The target is a bacterial protein containing a transcription elongation factor GreA/GreB C-terminal domain.

Target sequence: MKKADLLKSVIDELTKSLQVLEKAARASHAEATHESSKAENKYDTRGLEAAYLAGGQARQVKEIMESIKIYEAMAPRNFGAEEPIDLAALVELEADGSRNIYFIGPRSGGLEVNYARKEIIVITPQSPLGSNLIGKKKGQRWKTQVGGNTINYHIVSVV

Starting binder: MSEEQKKLLKELIRKLAIAENPEEMKKAFDAIAKKSKNEELYEILYKIFQKYLEEWKVIIKKR

Computed backbone of the complex, before any changes:
């Protein structure tokens, strides 16, 4: 797996999300500034709701744009077997018999990317799992006690 | 615990583990907890949610 192609896939997914949000923000803004929404019926809240949504969507658009810039500037990095997990690591993690593949990124935690016929989940060090993975190595196992349940973790691969 | 209940637990844990702030954690909890039809399961889910909130506080304190 080439990390440069993975980074491109992350950027492509962010770009898709950006386009969806930009369309939504433009539609909400147009509704908010539409004269019939504001001038004709002072009790009609559609214009107010659209203005509120447009403001929140504009912030989301800005955040995604910043994330794209950060990923575009990010150098791909490969990890050896004894190298501690850090930003840019691709980690295959087993939790109680289920396996997931995580990319440790600086932004956009929760983003799901399909690459090489595999689903990859972006996580950041600000999350519990991301924070816990930083500094660990391939082959490490640990347990977490959660709500009377024990979760067994195993780092299957780091690249 | 039923297979469906185990799936709800696993789904919540996965979502909370990758959440970056309490708002995301609460959204995940609310979405999963409303699928609970059992008060005992709800309490288990709530305890899991509380544990992840406390973990997040430790992460932020470290920076």

All structures and outcomes here are computed predictions, not measurements.

## Design 1: L9K+I18Y

What does L9K+I18Y do to the starting binder, the initial template? It is strongly disfavored by the calculation. In the binder's first helix, L9 grazes target N149 and I18 rests on target I123, but the variant has no reliable pose. The added charge, the bulkier ring or both may be responsible.

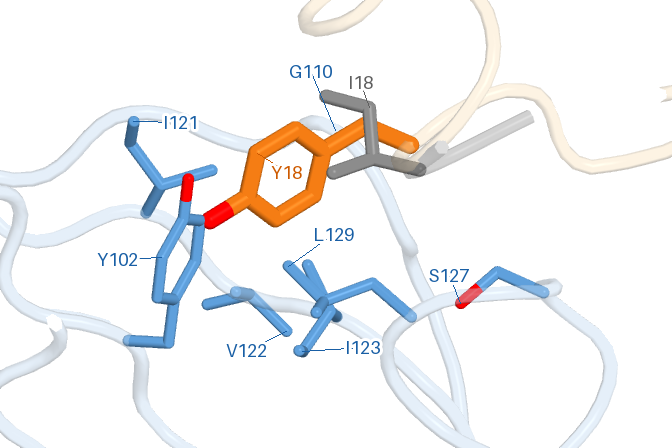
I18Y overlaid on the earlier pose near target Y102, I123 and L129, with the old side chain gray, the new one orange and target residues blue. The close-ups each come from a single predicted structure, whose polar contacts are dashed; a bond that most other predictions lack is treated as absent in the text.

## Design 2: E20R

How does E20R, a charge reversal in the loop after helix 1, fare? It is predicted to impair binding severely. Binder E20 lies against target T124 and hydrogen-bonds to it, whereas the arginine variant cannot be placed with confidence.

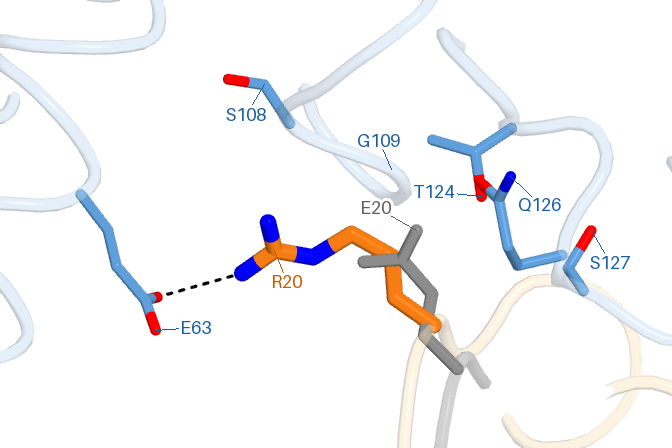
E20R near target G109, T124 and S127.

## Design 3: E20K

And lysine, with E20K? This too is expected to hurt badly, leaving no dependable pose. The similar results suggest that a long, positive side chain is a poor substitute for glutamate beside target T124.

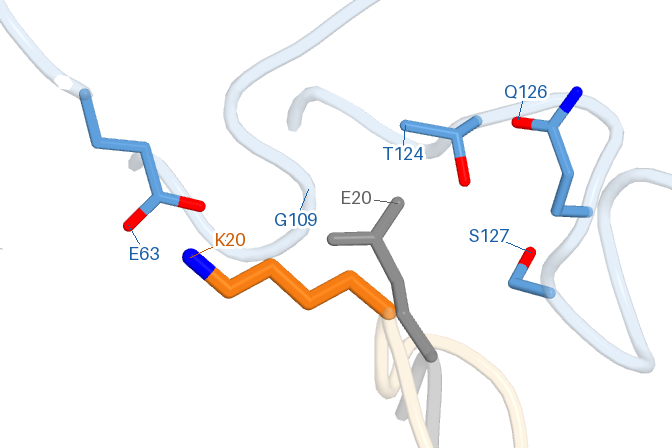
E20K beside target T124, Q126 and S127.

## Design 4: L9I+I59T

What comes of L9I+I59T? The modelled interface deteriorates. Binder position 9 still only brushes target N149. In helix 3, I59 covers target Q126, P128 and S131, while the smaller, more polar threonine makes no lasting contact. That lost packing is the likelier cause, though neither edit is tested alone.

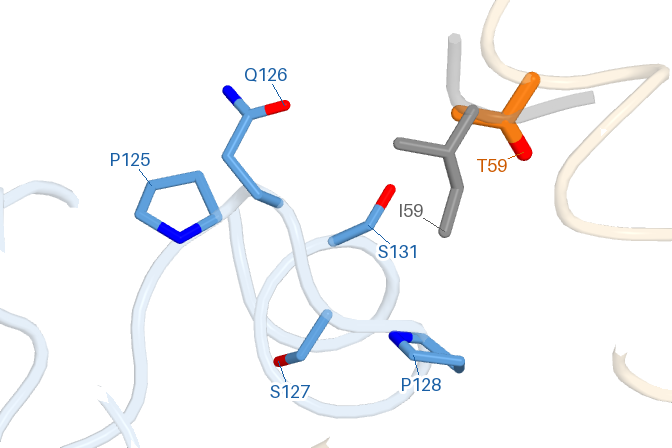
I59T with target Q126, P128 and S131.

## Design 5: M25F

What if M25F puts a ring in helix 2? Predicted binding falls sharply. Binder M25 leans on target P128, but phenylalanine finds no steady partner and the pose shifts. Binder I13 and E20 gain contacts, while I48 leaves target V146 and I59 leaves target Q126 and S131. The rigid ring may fit poorly in this particular template.

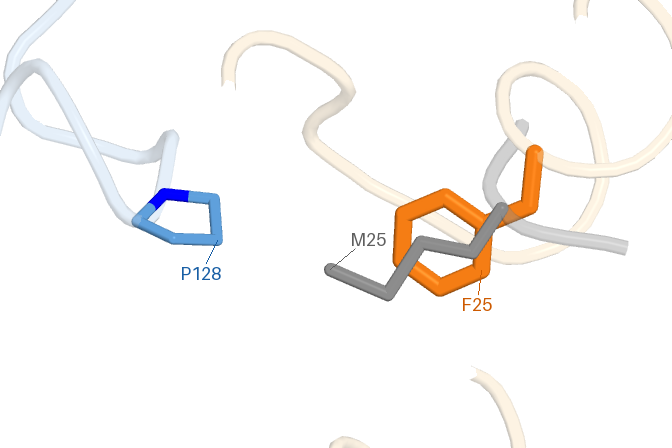
M25F next to target P128.

## Design 6: L9E+I48Y

How is L9E+I48Y judged? The calculation disfavors it. Both new side chains hydrogen-bond to target N149, which L9 only skimmed. In binder helix 3, Y48 keeps isoleucine's contact with target V146 and adds G147. These gains do not explain the decline.

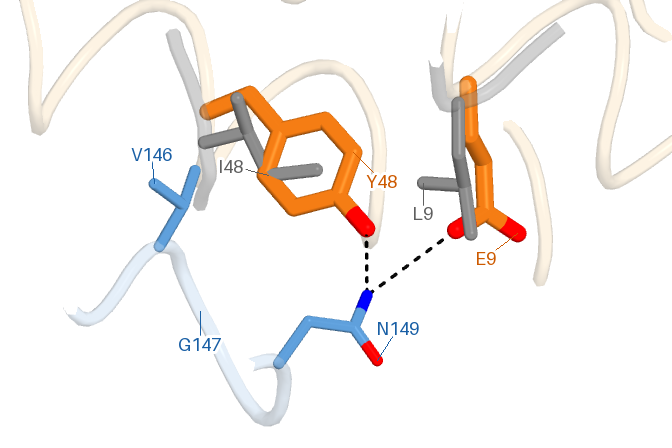
I48Y and L9E around target V146, G147 and N149.

## Design 7: M25L

Can leucine stand in for methionine, with M25L? The edit is predicted to diminish binding greatly. Where M25 met target P128, there is now no trustworthy pose to inspect. Leucine is also hydrophobic, so its branching or shorter reach may be the difficulty.

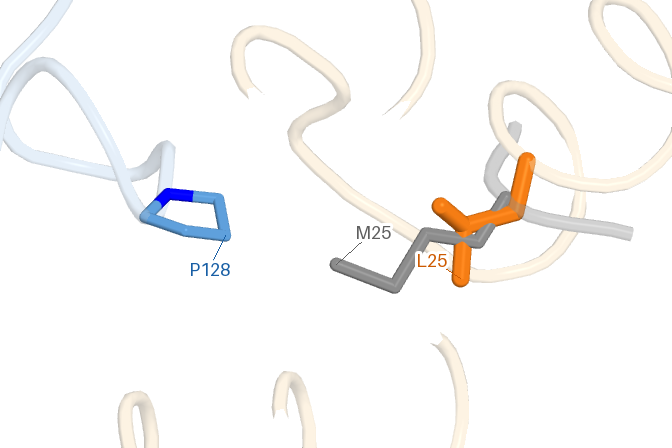
M25L beside target P128.

## Design 8: I44Q+I59N

What happens when I44Q+I59N brings amides into helix 3? The pair is expected to hurt. Neither new residue holds a target contact. Binder I44 only grazed target G147 and N149, so losing the fuller packing of I59 on target Q126, P128 and S131 probably matters more, echoing the threonine variant.

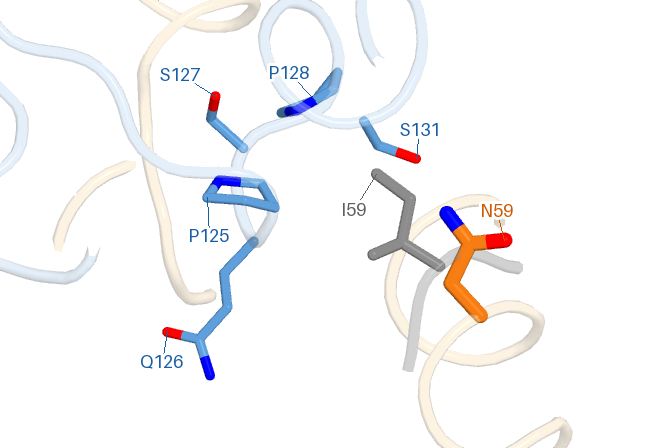
I59N near target Q126, P128 and S131.

## Design 9: A17S

Does adding a hydroxyl with A17S matter? The modelled interface is essentially unchanged, and the template keeps alanine. This helix 1 position forms a backbone-to-backbone hydrogen bond with target L129, which needs no particular side-chain group and persists with serine.

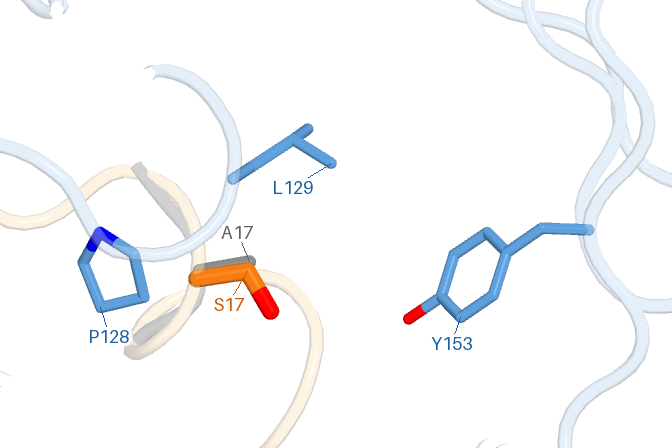
A17S with target P128, L129 and Y153.

## Design 10: L9F+I48L

What about the hydrophobic swaps L9F+I48L? They are predicted to impair binding. Binder F9 sits more fully against target N149 than leucine did, and L48 retains target V146. Contact with target Q126 passes from binder I59 to E20, but the contacts offer no clear cause.

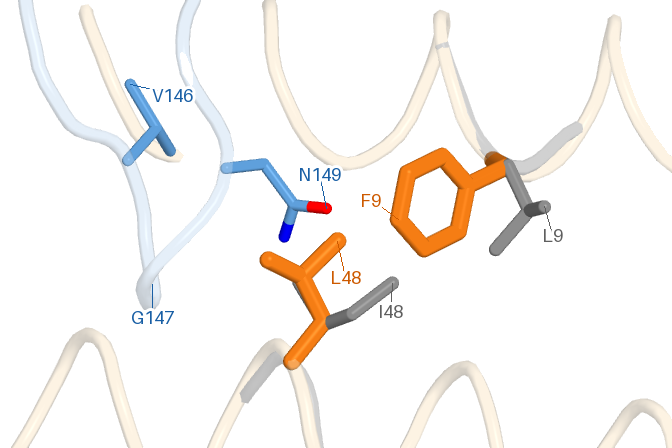
I48L and L9F near target V146, G147 and N149, with the old binder overlaid on the new pose.

## Design 11: Y52M

How does helix 3 take Y52M? The modelled interface worsens. Methionine touches target P128 and V146 as tyrosine did, although binder I59 loses target Q126. Aromatic rings often stack well on proline, so a flexible chain may cover this patch less effectively.

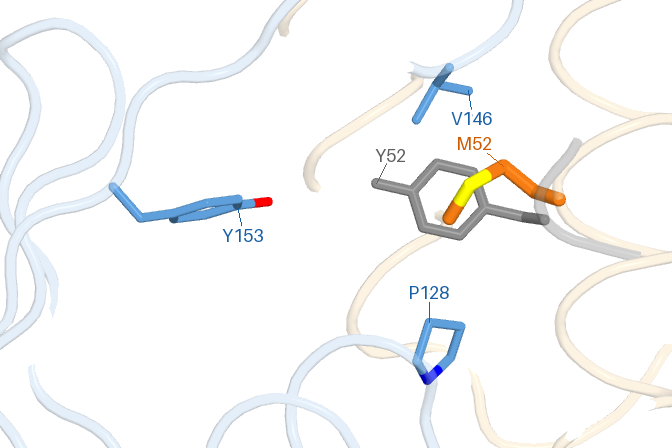
Y52M with target P128, V146 and Y153.

## Design 12: R63Q

What does R63Q do at the binder's tail? It is predicted to boost binding and joins the template. Arginine had no stable target contact, whereas glutamine hydrogen-bonds to the backbone of target P125. The shorter, neutral side chain may settle more easily against this target loop.

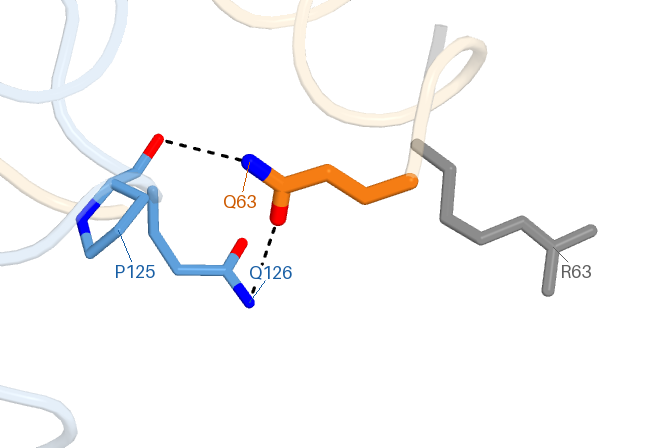
R63Q beside target P125 and Q126.

## Design 13: E20Y+M25F

How does the new template respond to E20Y+M25F? Predicted binding stays about level, and neither edit is kept. Binder Y20 rests on target G109 but lacks glutamate's hydrogen bonds to G109 and T124, while F25 now reaches target P128. Binder I60 gains target Q126, and E55 loses target P128.

Glutamate is therefore not indispensable, and the cost of M25F depends on context. Either E20Y or the inherited R63Q could account for the difference.

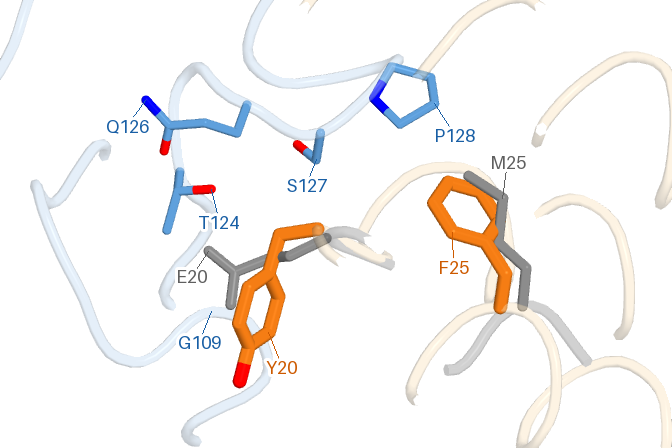
E20Y and M25F near target G109, T124 and P128.

## Design 14: L9V

What follows from shortening a helix 1 side chain with L9V? The calculation is indifferent, so leucine stays. Valine gives up a faint touch on target N149, which apparently contributes little.

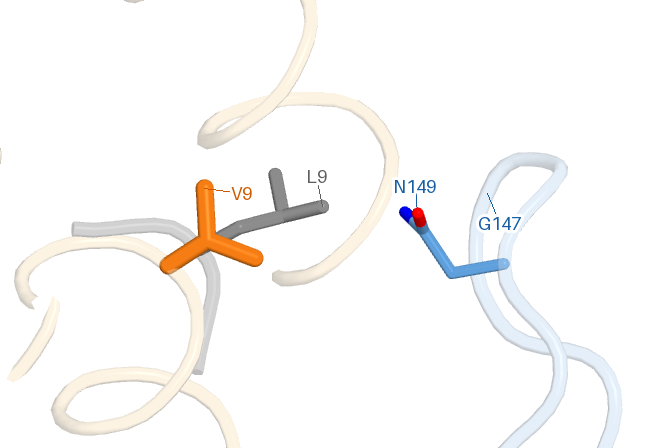
L9V near target G147 and N149.

## Design 15: I48R+E55D

Where does I48R+E55D, in helix 3, lead? The modelled interface deteriorates sharply. Binder I48 lay against target V146 and G147, while E55 touched target P128 and hydrogen-bonded to N132. In a shifted pose, R48 bonds to target N149 and D55 to the backbone of target G147.

Despite gains elsewhere, binder I13 and K51 leave target V146, and M25 leaves target P128. The new polar contacts seem a poor trade for this hydrophobic packing, though neither edit can be singled out.

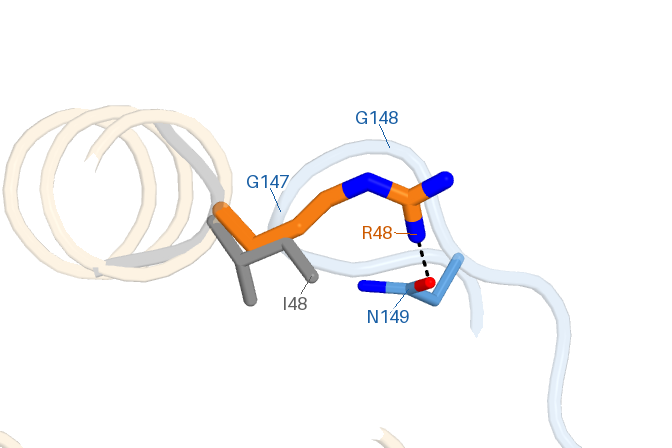
I48R near target G147, G148 and N149, with the old binder overlaid on the new pose.

## Design 16: R14H+K51S

What is the effect of R14H+K51S? The pair is favored by the calculation, and both edits enter the template. In helix 1, H14 hydrogen-bonds to target Y102, where arginine had no regular partner. In helix 3, S51 keeps lysine's contact with target V146 and adds a hydrogen bond to the backbone of target G147. Shorter polar side chains may be easier to hold in place, but their separate contributions are unknown.

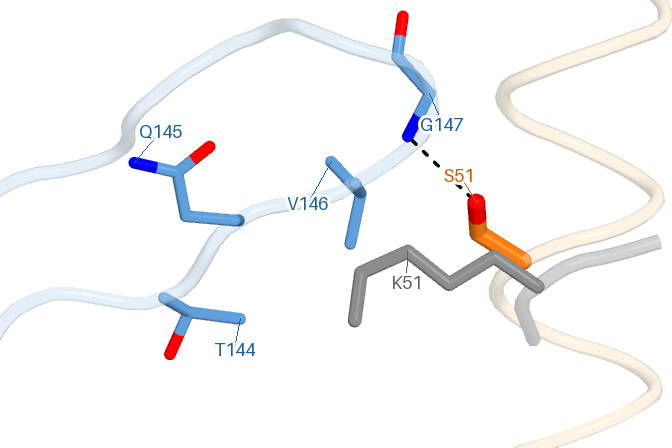
K51S beside target Q145, V146 and G147.

## Design 17: A17W

What does tryptophan bring with A17W? It is expected to hurt greatly. Binder W17 keeps alanine's backbone bond to target L129, spreads over target A95, D96, L129, I151 and Y153, and hydrogen-bonds to Y153. Binder K10 also reaches target D96, but S51 loses target V146 and G147. The bulky ring may gain its contacts at the expense of the fit along helix 3.

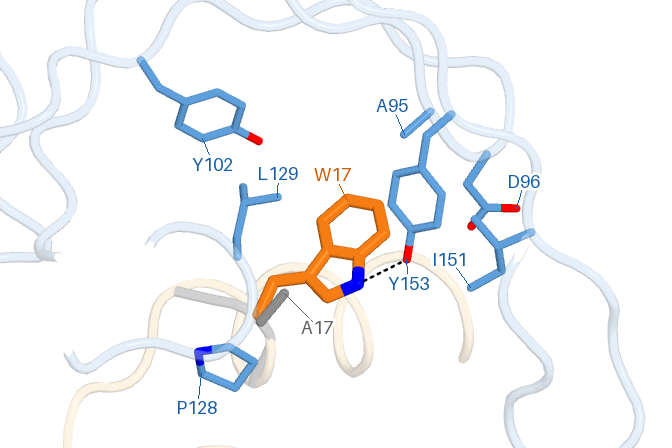
A17W among target D96, L129, I151 and Y153.

## The resulting binder

The best design carries R14H+K51S+R63Q and is predicted to bind far better than the start: MSEEQKKLLKELIHKLAIAENPEEMKKAFDAIAKKSKNEELYEILYKIFQSYLEEWKVIIKKQ

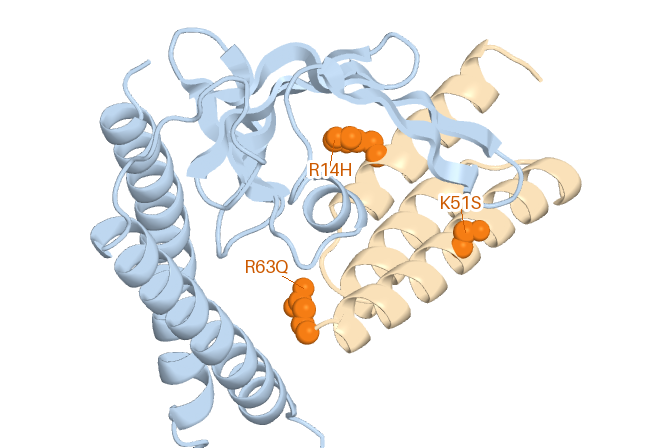
The whole final complex, with the target pale blue, the binder pale orange and side chains that differ from the start as orange spheres.

What does this target want from a binder? The predictions favor hydrophobic cover around target P128 and V146, supplied by a flexible M25, an aromatic Y52 and the branched I48 and I59. Binder I13 and I18 add packing on target I151 and I123. A small residue, alanine or serine, suits binder position 17, whose backbone pairs with target L129.

Around this core, the predictions favor hydrogen bonds from binder E20 to target G109 and T124, from E55 to target N132, and from H14 and S51, tested together, to target Y102 and G147. Glutamine is preferred to arginine at binder position 63, although its bond to target P125 is not a steady feature of the final model.

On the binder, the calculations argue against positive charge at position 20, bulk at 17, lone swaps of M25 to leucine or phenylalanine, and methionine at 52. Small polar residues at 59 are probably best avoided too, as are edits that add contacts while loosening the packing on target P128 and V146.